Target, an invasion associated locus B family protein from Pseudovibrio sp. POLY-S9: MHSFFQHNFCYITRAKSLIALLLFCTSASAQENPSDTLKSQSDWQILCDSPNQAVQTRQNCRMSQTLVDQEQARSLLVARVFAGKQPSLLIQTPLQVFVKAGVVVQVDKGKRYAFAYEFCNTEGCFAGIPLPASLLNSFKRGKTAVFRIQDTQGNQAGFDISLKGFTKTYKELMQKQ

Starting minibinder: MSEENYRTGLEKVVRILMNMGADEKTAKEIFEELMSYGPDVNFAIVKRVIEERGVKLSDDLLMPVLLLVRSSLQ

All structures and binding effects described here are computed predictions, and none has been measured.

## Variant 1: M20F

Once M20F is introduced, the predicted interaction with the target weakens. Both side chains rest against target D49 from the binder's first helix, but with phenylalanine, binder I16 and N19 lose hydrogen bonds to target N60. The rigid ring may unsettle its neighbours, despite new bonds from binder N5 and R15.

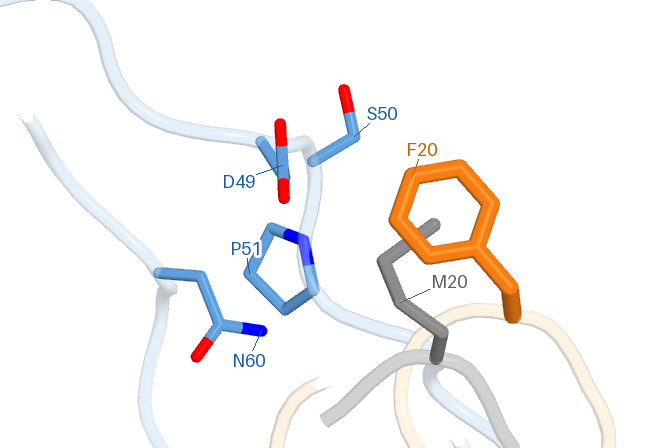
M20F near target D49, S50, P51 and N60, with the old side chain gray, the new one orange and target residues blue. Here and below, any dashes link polar atoms that lie close in one sampled model; a bond that most other predictions lack is treated as absent in the text.

## Variant 2: D59L

In short, predicted binding with D59L is much worse. In the fourth helix, binder D59 lies against target F119 and hydrogen-bonds to target N121. Leucine keeps the F119 contact but has no polar group to offer N121, which probably contributes to the loss.

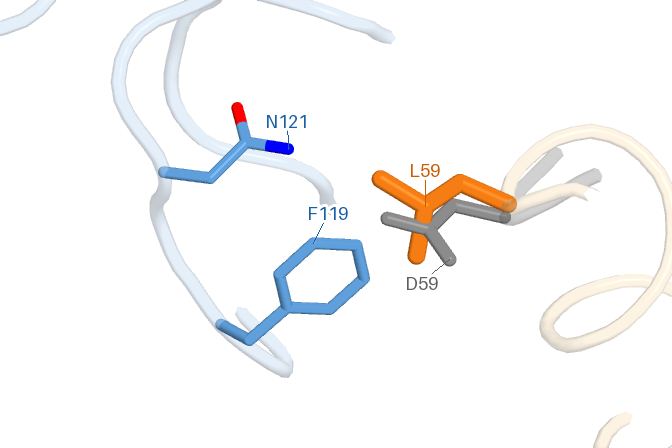
D59L beside target F119 and N121.

## Variant 3: I16V

As far as modelled binding goes, I16V is detrimental. Valine keeps both the packing and the backbone hydrogen bond that this first-helix position makes with target N60, though binder N19 slips off target R58. The contacts explain little, but the shorter side chain may fill the space less well.

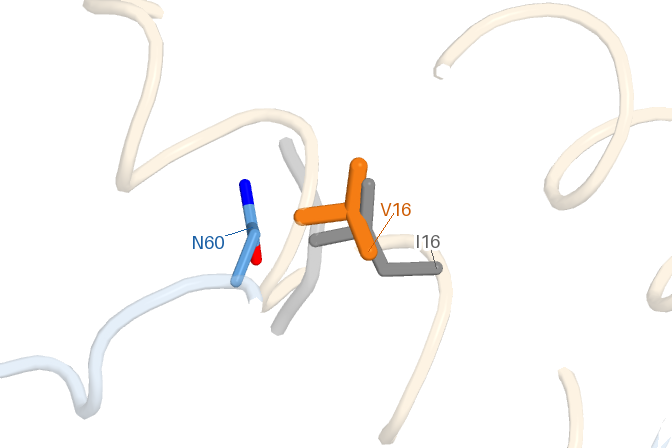
I16V beside target N60.

## Variant 4: R15K

With R15K in place, the predicted interaction strengthens. In the first helix, arginine simply leans on Q177, the target's last residue, whereas lysine hydrogen-bonds to its backbone. Lysine keeps the positive charge in a slimmer side chain that may fit better, though the new bond need not be the cause. R15K joins the parent sequence.

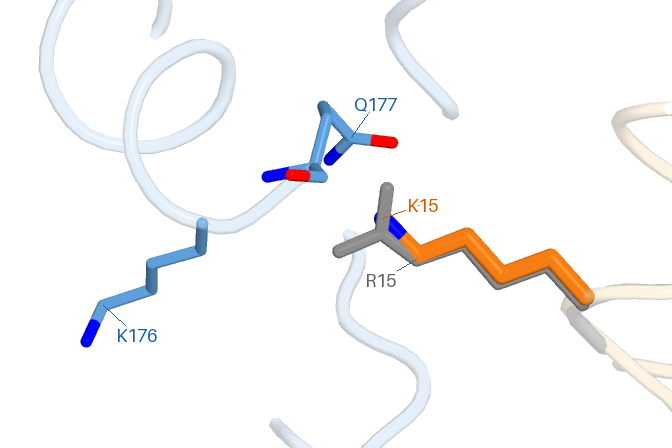
R15K near target K176 and Q177.

## Variant 5: L66A

The computed verdict on L66A is much worse. Leucine packs against target E118 from the fourth helix, while alanine makes no lasting contact. Binder K12 and K15 also lose their hydrogen bonds to target Q177, suggesting that the missing bulk affects how the whole binder sits.

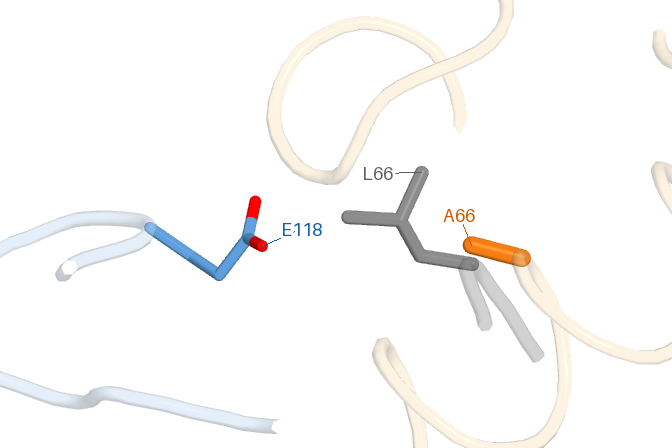
L66A near target E118.

## Variant 6: I16N

For predicted binding, I16N is highly detrimental. Asparagine only grazes target N60, giving up isoleucine's packing and backbone hydrogen bond. Taken with I16V, this suggests that the position needs a full-sized hydrophobic side chain, even though its partner is polar.

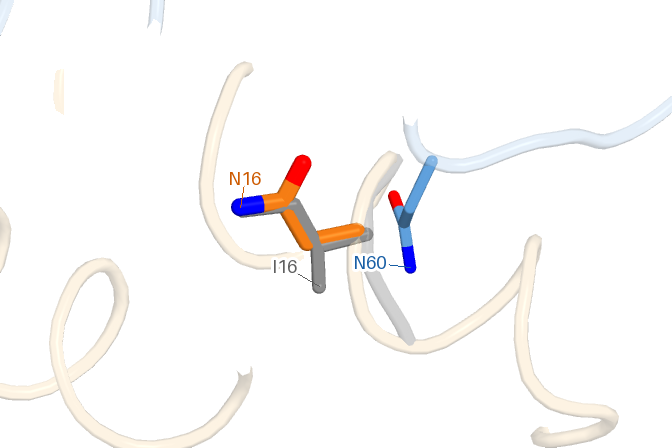
I16N near target N60.

## Variant 7: L66N

Once L66N is introduced, the modelled interaction weakens. Asparagine replaces leucine's packing on target E118 with a hydrogen bond. It costs less than alanine, perhaps because it still reaches E118, but the polar bond apparently cannot replace leucine's nonpolar bulk.

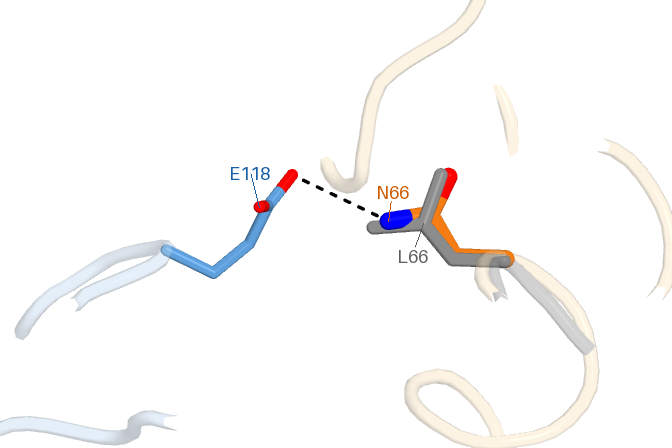
L66N beside target E118.

## Variant 8: D59I

In a word, the prediction for D59I is worse. Isoleucine touches target F119 and also reaches F126, which may explain why it suffers less than leucine. Both forfeit the hydrogen bond to target N121, so aspartate's polar tip seems more valuable than extra aromatic contact.

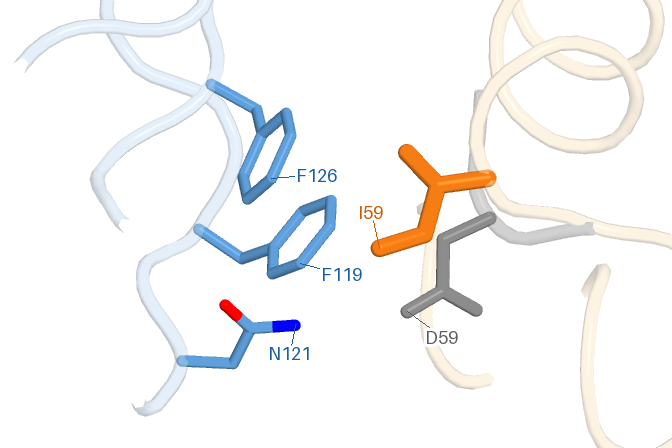
D59I with target F119, N121 and F126.

## Variant 9: R70T

As far as computed binding goes, R70T is very harmful. Binder R70, in the fourth helix, forms a salt bridge with target E118. Short, uncharged threonine has no stable contact with the target, and binder M20 also leaves target D49 and S50. The charge pair probably helps hold the binder in position.

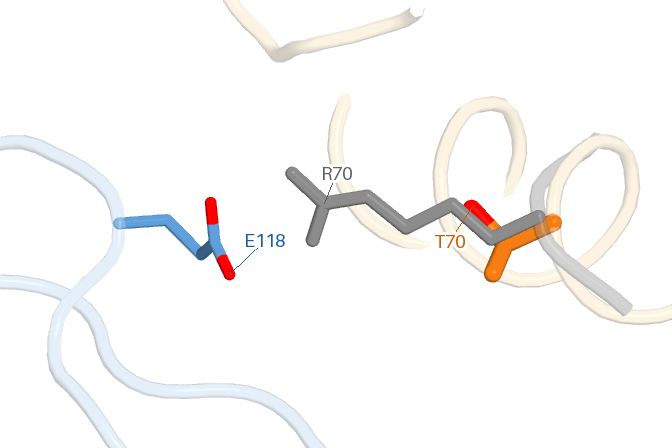
R70T near target E118.

## Variant 10: N19D

With N19D, the predicted interaction weakens. From the first helix, asparagine packs against target R58 and Q59 and hydrogen-bonds to the Q59 backbone and to N60. Aspartate only brushes these residues. It has the same shape but lacks the amide's hydrogen-bond donor, a likely reason for the loss.

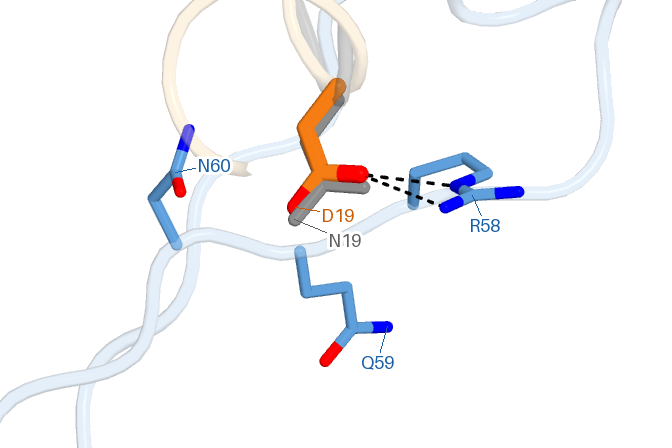
N19D near target R58, Q59 and N60.

## Variant 11: L67V

Summed up, L67V is much worse in the prediction. Leucine extends from the fourth helix onto target G128 and I129, whereas valine touches P130 instead. Binder M20 loses target D49 and S50, and binder S58 loses its hydrogen bond to D49. These wider shifts may matter more than the local change of partner.

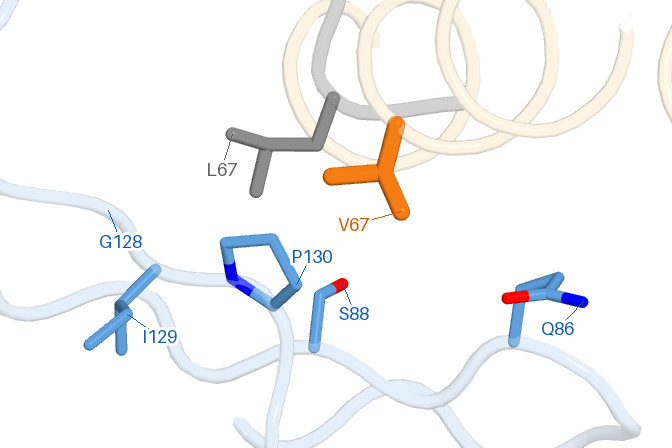
L67V with target S88, G128, I129 and P130.

## Variant 12: M63H

For modelled binding, M63H is strongly detrimental. Methionine, in the fourth helix, lies across target L90, E118 and F119. Histidine keeps L90 but turns to F82, S88 and G128, hydrogen-bonding to S88. The flexible, nonpolar chain probably suits this strand surface better than a polar ring that abandons E118 and F119.

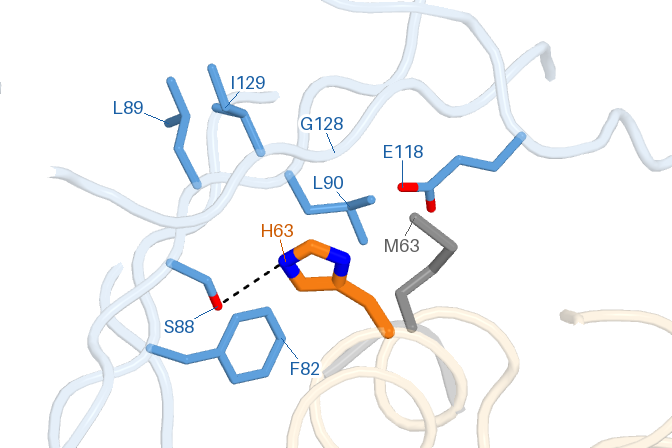
M63H among target F82, S88, L90, E118 and G128.

## Variant 13: P64I

Once P64I is introduced, the predicted interaction stays about the same. Isoleucine keeps this fourth-helix position on target F82 and adds L90. Binder S58, D60 and M63 gain contacts with target R62, F82 and A127, respectively. The extra contact brings no clear benefit, and the mutation is not kept.

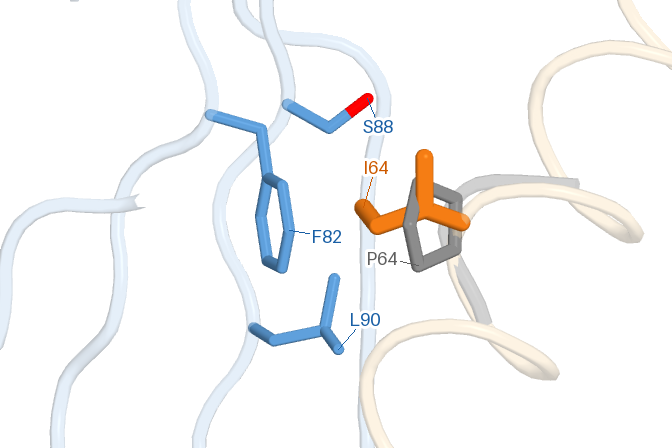
P64I with target F82, S88 and L90.

## Variant 14: P64H

In a word, the prediction for P64H is better. Histidine stays against target F82 and adds a hydrogen bond to target S88, which proline's side chain cannot make. Binder S58, D60 and M63 gain the same contacts as with P64I, so the S88 bond is the likelier source of the improvement. P64H joins R15K in the parent sequence.

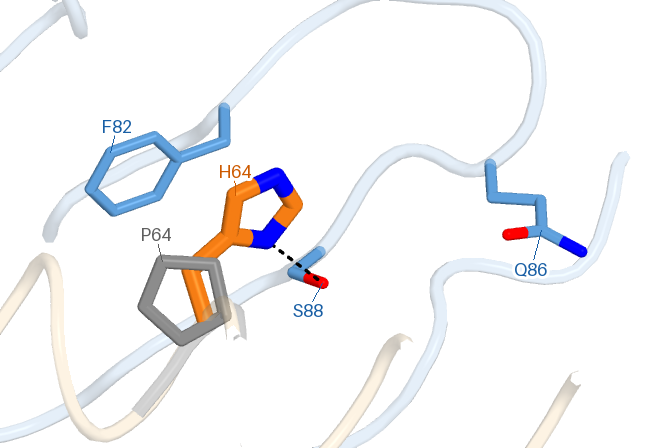
P64H with target F82, Q86 and S88.

## Variant 15: K15Q

As far as predicted binding goes, K15Q is neutral. Glutamine loses lysine's hydrogen bond to the target Q177 backbone and only skims target R58, N60 and Q177. Neither that bond nor the charge seems essential, so R15K may have helped mainly by removing arginine's bulky tip. The parent sequence keeps lysine.

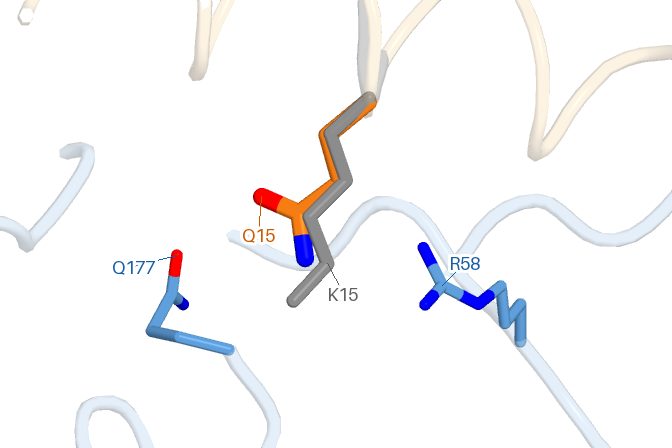
K15Q near target R58 and Q177.

## Variant 16: M18K

With M18K, the computed interaction is essentially unaltered. This first-helix position hydrogen-bonds to target R58 through its backbone, which lysine does just as methionine did. That probably explains the tolerance, and the mutation is not carried forward.

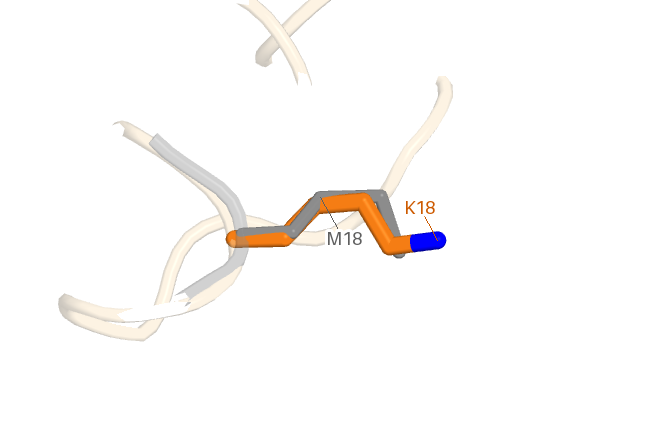
M18K, with no target residue close enough to be drawn.

## Variant 17: L67T

The predicted effect of L67T, in a word, is neutral. Threonine trades target G128 and I129 for S88 and P130, while binder F43 gains packing and a backbone hydrogen bond with target E118. Valine lost the same leucine contacts and fared far worse, so those contacts alone cannot explain the outcomes. Threonine's hydroxyl may suit the area around S88, but the parent sequence now also carries H64, which clouds the comparison. Leucine stays.

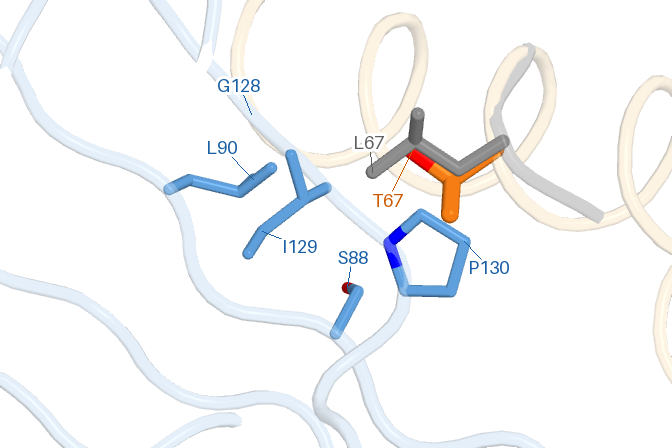
L67T with target S88, G128, I129 and P130.

## Final design

The best design is variant 14, carrying R15K+P64H. It is predicted to bind better than the starting minibinder, with a confidently modelled interface.

Final sequence: MSEENYRTGLEKVVKILMNMGADEKTAKEIFEELMSYGPDVNFAIVKRVIEERGVKLSDDLLMHVLLLVRSSLQ

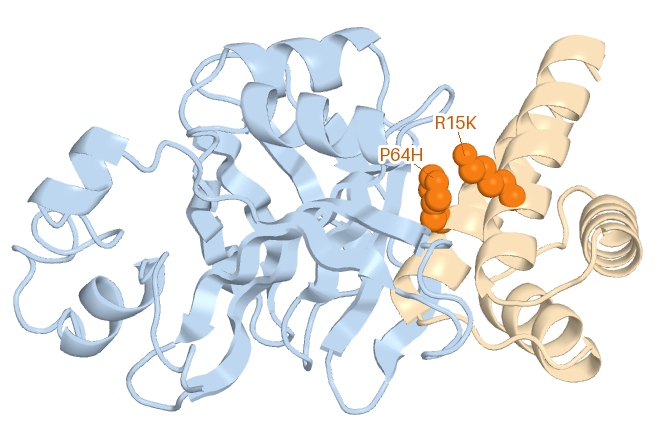
The final complex, with the target pale blue, the binder pale orange and the side chains changed by R15K+P64H as orange spheres.

## What the target wants

The predictions favor a fourth helix that lies across the target's strands with both nonpolar and polar partners. Binder M63 covers target L90, E118 and F119, while binder L66 and R70 meet E118 with nonpolar bulk and positive charge. Position 59 does best with aspartate bonding to target N121, and position 64 with histidine resting on F82 and bonding to S88. Binder D60, never mutated, forms salt bridges with target R62 and R80.

On the first helix, the predictions favor isoleucine at 16 against target N60, asparagine's amide at 19 and flexible methionine at 20. Position 15 accepts lysine or glutamine, and position 18 methionine or lysine.

The changes to avoid, by these predictions, are smaller or polar side chains at 16 and 66, aliphatic ones at 59, aspartate at 19, phenylalanine at 20, histidine at 63 and loss of the salt bridge at 70. Valine at 67 is also disfavored, although threonine is tolerated alongside H64. A new hydrogen bond appears to help when existing packing survives, as at 64, and not when it displaces that packing, as at 63 and 66.